Designing a nanobody against fission yeast omh6

The target is O-glycoside alpha-1,2-mannosyltransferase homolog 6 (omh6) from Schizosaccharomyces pombe.

Target sequence: MYFLILFSSNAELGEVLRTMRSVEDRFNKRFHYPWTFYGMDEFTEYFMSTTSTIASGHCEYGTKGITYTNHLQFILTISYLVHWDLSQVKPLVENNRLYQQRADALAQENLSYVYSPLFHSFQDWVVRSLLYHPQLEYDYVWRIEPGLKLVCEEKKDIFSTFKDSDIVFTNHVCERKHSGIYAMEEAIEEYKILNTQGDFSNIWVYSNNYTYCKYWPFNEILSLKQIRHNQTYTNLINYLLGSGGTYYHRWTESDILSAAFGVLRARANHMESVGFFLNDDVHYCPETIPYTGRCACL

Starting nanobody, numbered sequentially along the chain: EVQLLESGGGEVQPGGSLRLSCAASGFTFSHYYISWYRQAPGKQREWVSTITSGGNTNYAESVKGRFTISRDNAKNTLYLQMSSLRAEDTAVYYCAADTPYFGDLSYRSYDYWGQGTLVTVKP

The two are predicted to dock like this:
């Protein structure tokens, strides 16, 4: 199993080290799970030597930025996207009147990054390429963002506690639906008509006409085994992203993954005892703080 | 308070050059990707170029080979060197903070924009 710090840069080394110290002190010094780092820029020797010194397990460094590893990304894209037409995705921002008109409409809904092809391509890359990356050879991955700190010590092996789960999370987040979310719901209804397998009755953790709740990705454990070997999951992801949904609708990886897990009735568990801060804000504080857990929930 | 202030716009003849600057304050500039966008009168806003926090660059196909983005993290300043300018490059140019690191926080993420600087390439 990997600890995965997605989307780190050399400039964020300070936050990375604080996160690693927290996770190592409160959990991983007992279990020695490996760390895997991905970034848009190549990691410096200083970043790699400093992080590897703190880690109690092996460290791996992936520099899979859109601009640097086109050959490897191309190979993974081809084998993953055998059911997709890449020629229809590549000319996305320039000379694409529909994309530009949709971006302006989404901007009026107060959404960020609606014009950023880097952001849109990155959301797609995480869902369709990173989670299928051959260097991620383990059954589970723990997604940890720079700036995350654990509230309490975790003496038991979290992975052994939730082995039969498809996802494990500490919280979900609820947001107002934007026009892109309604478009995703419509796309899933169309997919349901074309596919009689699966349960499409409730795709979100919770929703009503105006609000939806999804799994919060900044501290979550995913079963790579289930993601990689579930053809229904893969087919649904390819259907949603084949039309360019992260570009035209500003879907995030969390939107896409949460909807897909909902359709699949993924076995989700809440890490009730695993609290965390992100960027010195408390995002989840356990209701019962055990005396032996060395907890600091303020 | 976050501020992004563009400068260096003006009038230029076809084939000419300009250098735009964007001065940033109120956030840790070195942690962010910064982008140039442009909007011609009556047209949609379009992406021009992005530079990552580590200095790697991407360009829209329409400007590749003519524009060069750069940053000076010590001065909290972004630059766009424009050459071989064409009438089609006439637009208001904006700088904006960008980051992929807050994927799910994109609803609440930093969408900071400057006021823009006008570039006019005479026909």
């Amino acid at each position: 199993m990997y600890f995965l710090i997605l989307f780190s840069s050399n400039a964020e080394l300070g936050e990375v080290l604080r996160t690693m110290r927290s996770v190592e002190d409160r959990f991983n010094k007992r279990f020695h799970y490996p760390w895997t780092f991905y970034g848009m820029d190549e990691f410096t020797e200083y970043f790699m030597s400093t992080t590897s010194t703190i880690a109690s397990g092996h460290c791996e460094y992936g520099t899979k930025g859109i601009t640097y590893t086109n050959h490897l990304q191309f190979i993974l894209t081809i084998s993953y996207l055998v059911h997709w037409d890449l020629s229809q995705v590549k000319p996305l921002v320039e000379n694409n009147r529909l994309y530009q008109q949709r971006a302006d409409a989404l901007a009026q809904e107060n959404l960020s990054y609606v014009y950023s092809p880097l952001f849109h391509s990155f959301q797609d890359w995480v869902v369709r390429s990173l989670l299928y990356h051959p260097q991620l050879e383990y059954d589970y991955v723990w997604r940890i963002e720079p700036g995350l700190k654990l509230v309490c010590e975790e003496k038991k092996d979290i992975f052994s506690t939730f082995k039969d789960s498809d996802i494990v999370f500490t919280n979900h987040v609820c947001e107002r639906k934007h026009s892109g979310i309604y478009a995703m719901e419509e796309a899933i209804e169309e997919y349901k008509i074309l596919n009689t397998q699966g349960d499409f009755s409730n795709i979100w953790v919770y929703s009503n006409n105006y609000t939806y709740c999804k799994y919060w990705p900044f501290n979550e454990i995913l079963s790579l085994k289930q993601i990689r070997h579930n053809q229904t999951y893969t087919n649904l992801i390819n259907y949603l992203l084949g039309s360019g949904g992260t570009y035209y609708h500003r879907w995030t990886e969390s939107d896409i993954l949460s909807a897909a897990f909902g359709v699949l009735r993924a076995r989700a568990n809440h890490m009730e005892s695993v609290g965390f801060f992100l960027n010195d804000d408390v995002h989840y504080c356990p209701e019962t703080i055990p005396y032996t857990g060395r907890c600091a929930c303020l | 308070e976050v501020q992004l202030l563009e400068s260096g716009g003006g009038e230029v003849q076809p084939g000419g050059s300009l250098r735009l600057s964007c001065a940033a304050s109120g956030f840790t500039f070195s942690h962010y990707y910064i982008s140039w966008y442009r909007q011609a009168p009556g047209k949609q806003r379009e992406w021009v170029s992005t530079i990552t926090s580590g200095g790697n660059t991407n360009y829209a196909e329409s400007v590749k080979g003519r524009f060069t983005i750069s940053r000076d993290n010590a001065k909290n300043t972004l630059y766009l060197q424009m050459s071989s300018l064409r009438a089609e490059d006439t637009a208001v140019y904006y700088c904006a903070a960008d980051t992929p690191y807050f994927g799910d926080l994109s609803y609440r993420s930093y969408d900071y924009w400057g006021q823009g600087t006008l570039v006019t390439v005479k026909p």

Nothing here has been measured: the structures and all effects on binding are a model's predictions.

1. Problem: Binder His31, in CDR1, contacts target Ala11 and hydrogen-bonds to its backbone. Binder Asp104, in CDR3, forms a salt bridge with target Lys214, hydrogen-bonds to Thr252 and Ser254, and touches Pro217 and Phe218. What does His31→Arg/Asp104→Glu do? Solution: The variant ranks lower than the starting design, which remains the running best. The model cannot place it reliably, so no new contacts are available to explain the loss.

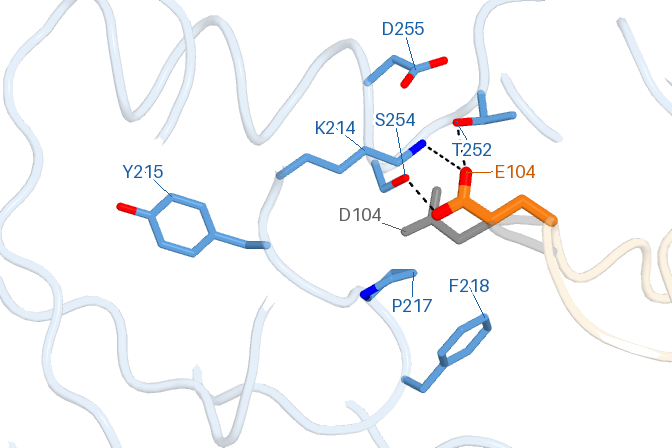
Asp104→Glu, with the old side chain in gray, the new one in orange, and target residues including Lys214, Phe218 and Ser254 in blue. The close-ups each come from a single predicted structure, whose polar contacts are dashed; the text goes by what most predictions agree on, which may be fewer bonds.

2. Problem: Next to Asp104 and its polar contacts, binder Leu105 only grazes target Phe218. How does Asp104→Glu/Leu105→Trp fare? Solution: By the model, this variant is far less likely to bind, and it is dropped. Again no dependable pose emerges. The two larger side chains may fit poorly together, but neither is tested alone.

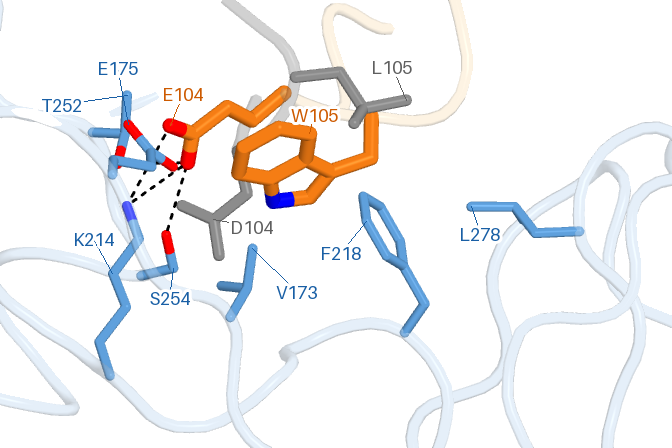
Asp104→Glu/Leu105→Trp with target Glu175, Lys214 and Phe218.

3. Problem: Binder Gly54, in CDR2, hydrogen-bonds through its backbone to target Asp41. What follows from Gly54→Lys? Solution: Predicted binding is much weaker, so glycine stays. The pose is too uncertain to show contacts. Although lysine could in principle pair with aspartate, this spot probably needs glycine's small size or backbone flexibility.

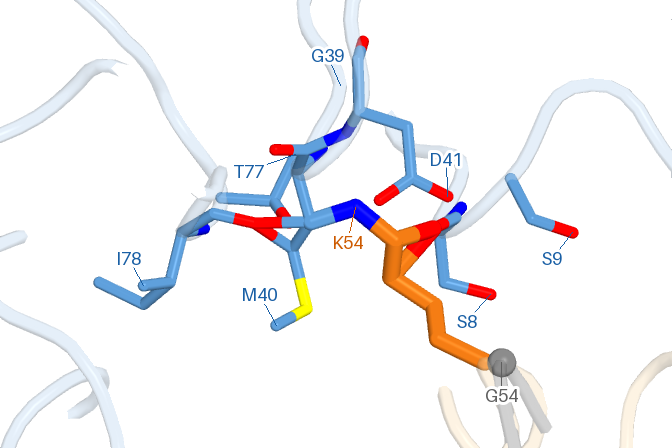
Gly54→Lys with target Ser9, Met40 and Asp41, the old binder overlaid on the new pose.

4. Problem: Binder Asn56, in CDR2, hydrogen-bonds to target Asp41. In CDR3, Ala97 brushes target Tyr113 and Asp104 pairs with target Lys214. What is the effect of Asn56→Ser/Ala97→Arg/Asp104→Tyr? Solution: The variant is predicted to bind more tightly and becomes the running best. Ser56 and Arg97 make no lasting contact, but Tyr104 lies against target Glu145, Trp216, Phe218, Leu278 and Asp281, hydrogen-bonding to Asp281 and, through its backbone, to Glu145. The pose shifts: binder Glu61 pairs with target Lys90, binder Phe102 meets target Leu118 and Phe119, and binder His31 loses its hydrogen bond. A ring plausibly suits the partly aromatic patch, though the three replacements share the credit.

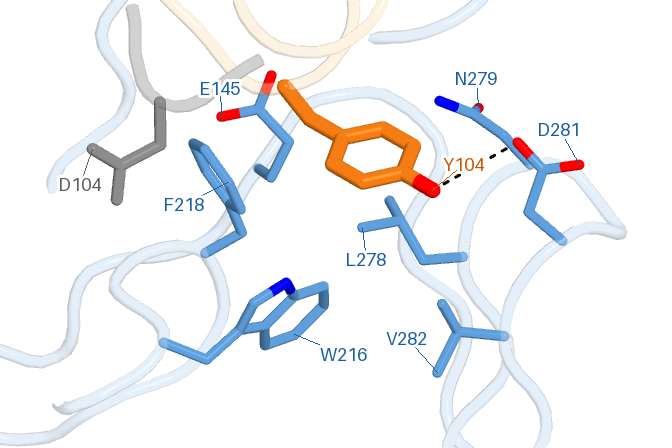
Asp104→Tyr with target Trp216, Phe218 and Asp281, the old binder overlaid on the new pose.

5. Problem: Binder Ser56 and Arg97 have no consistent partner, and Ser109, in CDR3, lightly touches target Ser112 and Tyr113. How does Ser56→Asn/Arg97→Ala/Ser109→Gly compare? Solution: It ranks about level with the running best and is not kept. These positions gain no contacts, and binder Arg108 loses a salt bridge to target Asp281. Undoing two earlier replacements at little cost suggests that Tyr104 drove the preceding gain.

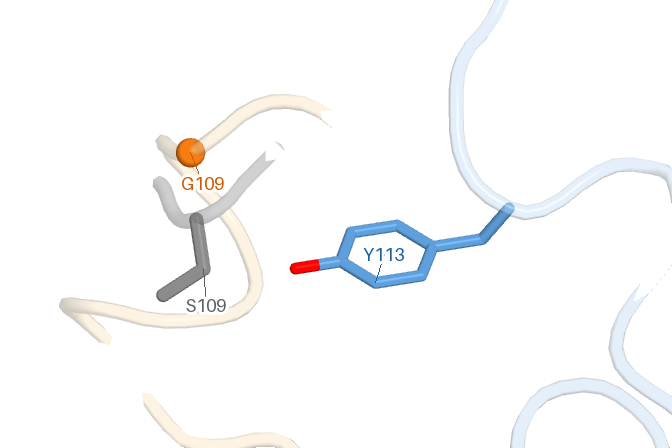
Ser109→Gly with target Tyr113.

6. Problem: Binder His31 rests on target Ala11, while binder Leu105 now skims target Glu145 and Asn279. What comes of His31→Ser/Leu105→Lys? Solution: Predicted binding hardly changes, and the running best stands. Lys105 forms salt bridges with target Glu12 and Glu15, but Ser31 leaves Ala11 and binder Tyr101 loses contact with Glu12. The gains and losses may cancel.

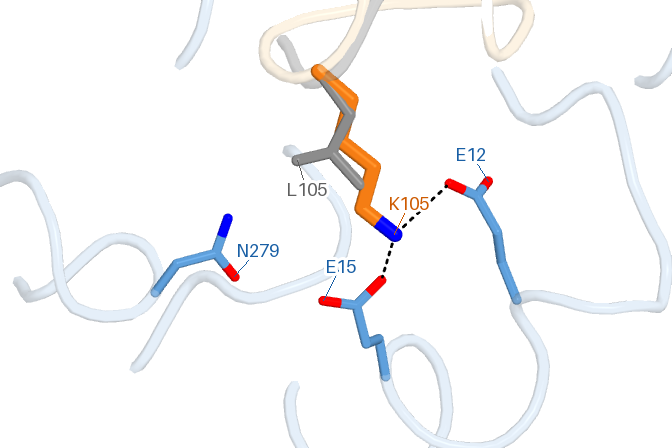
Leu105→Lys with target Glu12, Glu15 and Asn279.

7. Problem: Binder Ser56 lacks a steady partner, and Tyr104 sits in the target patch around Trp216 and Phe218. What does Ser56→Asn/Tyr104→Glu do? Solution: The model finds it about as likely to bind, and it is set aside. Glu104 touches target Phe218 and hydrogen-bonds to Ser254, but lies near the like charge of Glu175. Binder Arg108 loses its salt bridge, while Asn56 regains its bond to target Asp41, perhaps compensating. Tyrosine thus appears not to be the only workable residue at position 104.

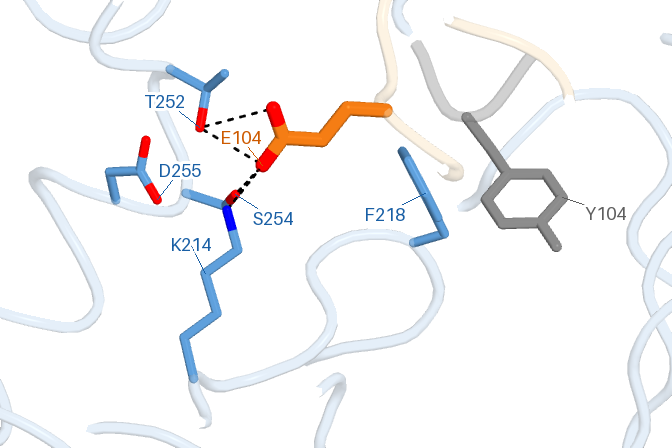
Tyr104→Glu with target Lys214, Phe218 and Ser254, the old binder overlaid on the new pose.

8. Problem: Binder Tyr107, in CDR3, hydrogen-bonds to target Glu175 and leans on Phe218. Binder Leu105 grazes target Glu145 and Asn279, binder Ser109 and Tyr110 graze target Ser112 and Tyr113, and binder Ser56 has no regular contact. How does Ser56→Asn/Leu105→Lys/Tyr107→His/Ser109→Gly/Tyr110→Ser fare? Solution: Together the replacements are predicted to stabilize the complex, and all are carried forward. His107 keeps the Phe218 contact without the hydrogen bond, Lys105 just reaches target Glu15 and Asn279, and the others touch little or nothing. These contacts do not explain the gain.

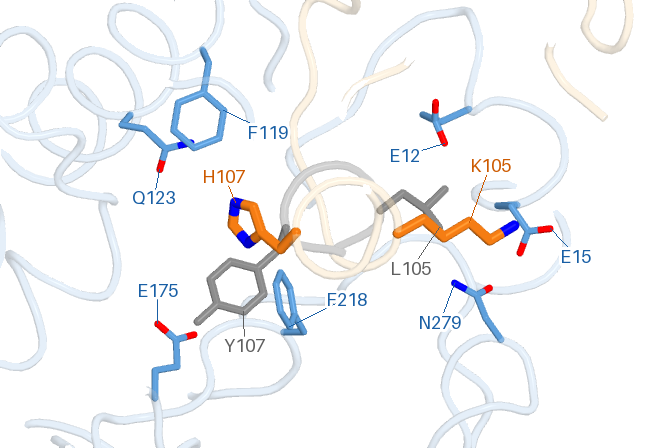
Tyr107→His/Leu105→Lys with target Glu15, Glu175 and Phe218.

9. Problem: Binder Thr50, in CDR2, and Ala96, in CDR3, make no persistent target contact, while His107 rests on target Phe218. What happens with Thr50→Val/Ala96→Thr/His107→Tyr? Solution: The variant ranks slightly lower and is dropped. Tyr107 contacts target Val173 and Phe218 and hydrogen-bonds to Glu175, and binder Val50, Tyr33 and Thr52 meet target Trp84. Losing the salt bridge from binder Arg108 to target Asp281, or accommodating Thr96, may outweigh these additions.

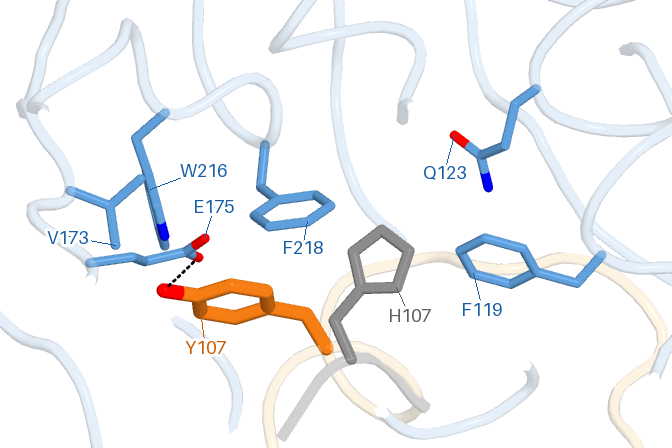
His107→Tyr with target Val173, Glu175 and Phe218.

10. Problem: Binder Thr50 still has no firm partner, His107 touches target Phe218, and binder Gly103, in CDR3, brushes target Glu145 and Phe218. What happens with Thr50→Val/Gly103→Ser/His107→Tyr? Solution: Tighter binding is predicted, making this the running best. Tyr107 again contacts target Val173 and Phe218 and bonds to Glu175, while Val50 and Ser103 make only glancing contact. Binder Thr99 gains contact with target Tyr113, and binder Pro100 with target Trp84 and Leu118. The advantage over the previous variant comes from adding Ser103, keeping Ala96, or both, possibly through the loop's shape.

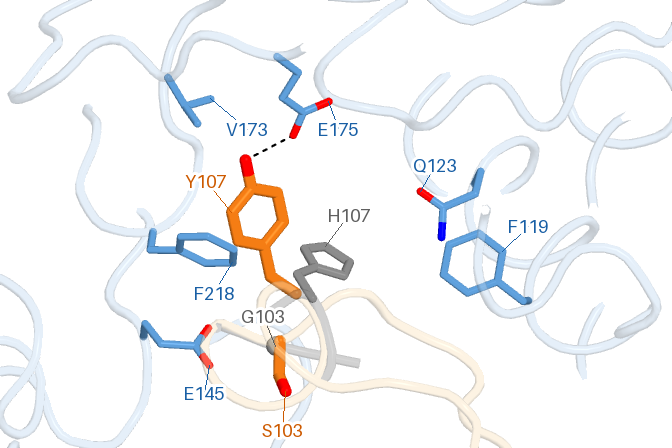
His107→Tyr/Gly103→Ser with target Glu145, Val173, Glu175 and Phe218.

11. Problem: Binder Tyr107 lies against target Val173, Glu175 and Phe218, hydrogen-bonding to the glutamate. What is the effect of Tyr107→Trp? Solution: The ranking is essentially unchanged, so tyrosine stays. Trp107 keeps Val173, Phe218 and the hydrogen bond, while target Trp84 trades binder Pro100 for CDR2 contacts. Either aromatic hydrogen-bond donor seems to serve.

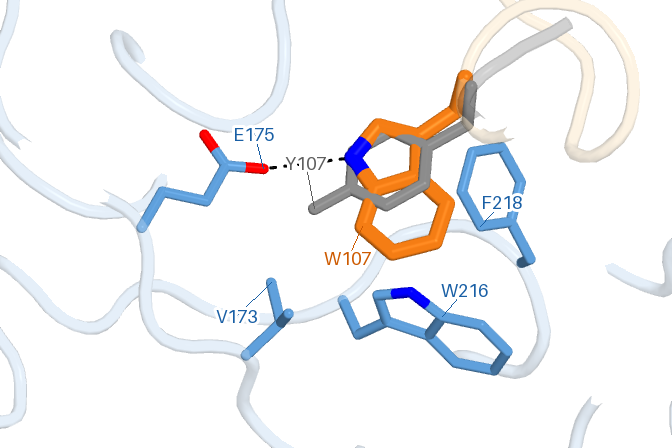
Tyr107→Trp with target Val173, Glu175, Trp216 and Phe218.

12. Problem: Binder Asp111, in CDR3, contacts target Ser112 and Tyr113 and hydrogen-bonds to the latter's backbone. How does Asp111→Glu compare? Solution: The complex is predicted to be about as stable, and aspartate is retained. Glu111 preserves these contacts and adds a bond from its backbone to Ser112, while contacts elsewhere are both gained and lost. Apparently either length of acidic side chain fits.

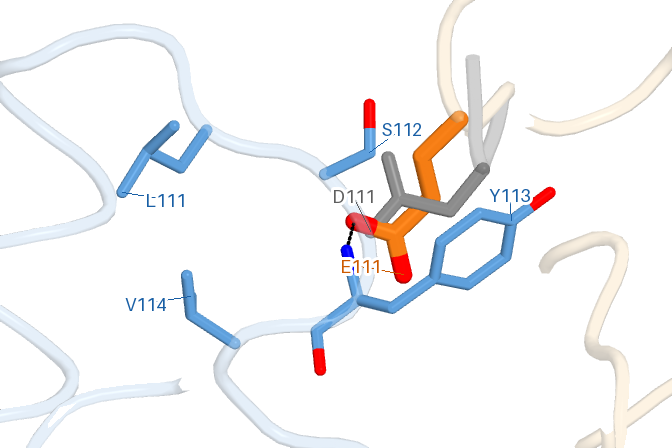
Asp111→Glu with target Ser112 and Tyr113.

13. Problem: Binder Ser103 skims target Glu145 and Phe218, while binder Tyr107 and Asp111 hydrogen-bond to target Glu175 and the Tyr113 backbone, respectively. What does Ser103→Gly/Tyr107→Phe/Asp111→Tyr do? Solution: This variant is predicted to bind more weakly and is discarded. In a shifted pose, Phe107 meets target Phe119, Phe218 and Thr252, and binder Tyr111 rests on target Tyr113. Both hydrogen bonds vanish, as does one from binder Thr52 to target Asp41. Their combined loss may be responsible, although binder His107 also lacked the Glu175 bond in a variant that ranked higher.

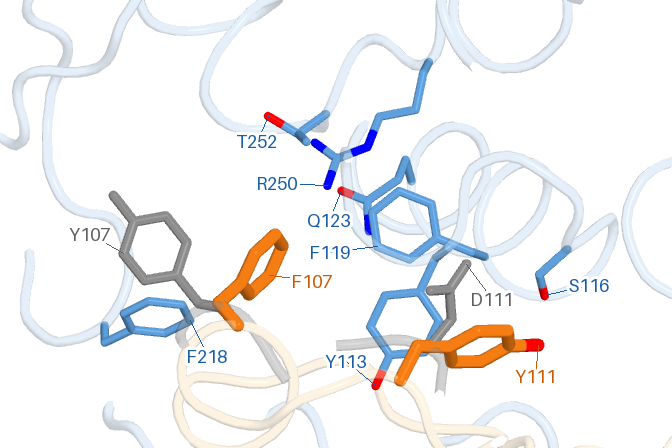
Tyr107→Phe/Asp111→Tyr with target Tyr113, Phe119 and Phe218, the old binder overlaid on the new pose.

14. Problem: In CDR3, binder Ala96 has no stable contact, Phe102 touches target Phe119 and Thr252, and binder Ser103 grazes target Glu145 and Phe218. What comes of Ala96→Val/Phe102→Trp/Ser103→Gly? Solution: It ranks about the same, leaving the running best in place. Val96 and Gly103 add no contacts. Trp102 spreads over target Met40, Leu118, Phe119 and Phe122, but binder Pro100 loses target Met40, Trp84 and Leu118. The larger ring may simply redistribute the nonpolar contact.

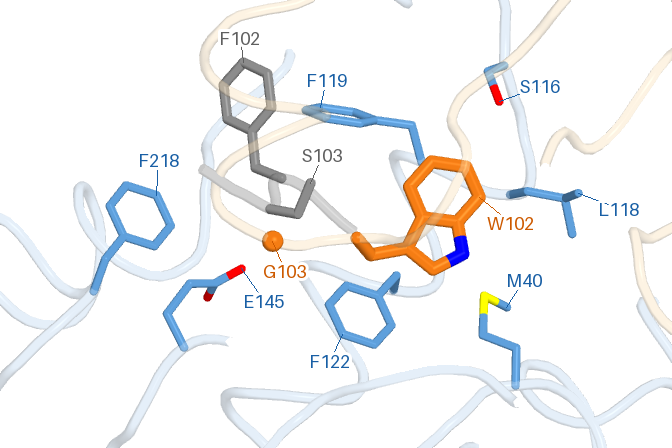
Phe102→Trp/Ser103→Gly with target Met40, Leu118, Phe119 and Phe122.

The best design overall is variant 10, which ranks far higher than the start and carries Thr50→Val/Ala97→Arg/Gly103→Ser/Asp104→Tyr/Leu105→Lys/Ser109→Gly/Tyr110→Ser.

Final sequence: EVQLLESGGGEVQPGGSLRLSCAASGFTFSHYYISWYRQAPGKQREWVSVITSGGNTNYAESVKGRFTISRDNAKNTLYLQMSSLRAEDTAVYYCARDTPYFSYKSYRGSDYWGQGTLVTVKP

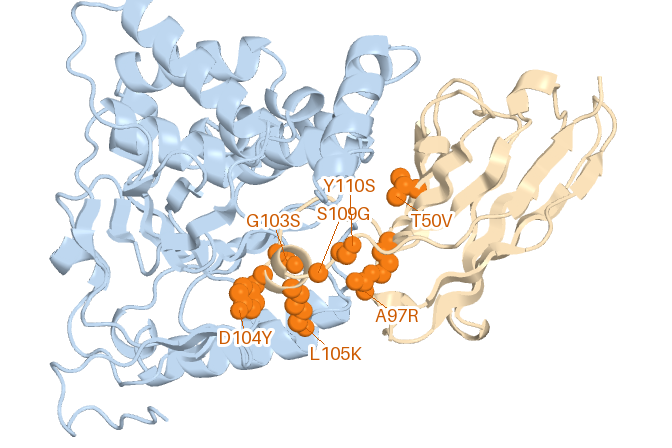
The final complex, with the target in pale blue, the binder in pale orange, and side chains that differ from the start as orange spheres.

Against this target, the predictions favor a CDR3 rich in rings that are backed by polar contacts. Binder Pro100, Tyr101 and Phe102 cover the nonpolar target surface around Met40, Leu118, Phe119 and Phe122. Tyrosine at binder position 104 suits target Trp216, Phe218 and Leu278, though glutamate is tolerated alongside Asn56. Position 107 takes tyrosine or tryptophan, which reach target Phe218 and Glu175, and position 111 takes either acidic residue against the target Tyr113 backbone. Binder Lys105 complements target Glu15, although its own benefit is not isolated.

Outside CDR3, the favored design keeps binder Thr52, Gly54 and Asn56 hydrogen-bonded to target Asp41, and framework Tyr37, Arg45 and Trp113 against target Tyr115; those framework positions are untested. The predictions argue most directly against lysine in place of binder Gly54. They also disfavor pairing Glu104 with Arg31 or Trp105 in the starting binder, and the combination that removes the hydrogen bonds at both 107 and 111.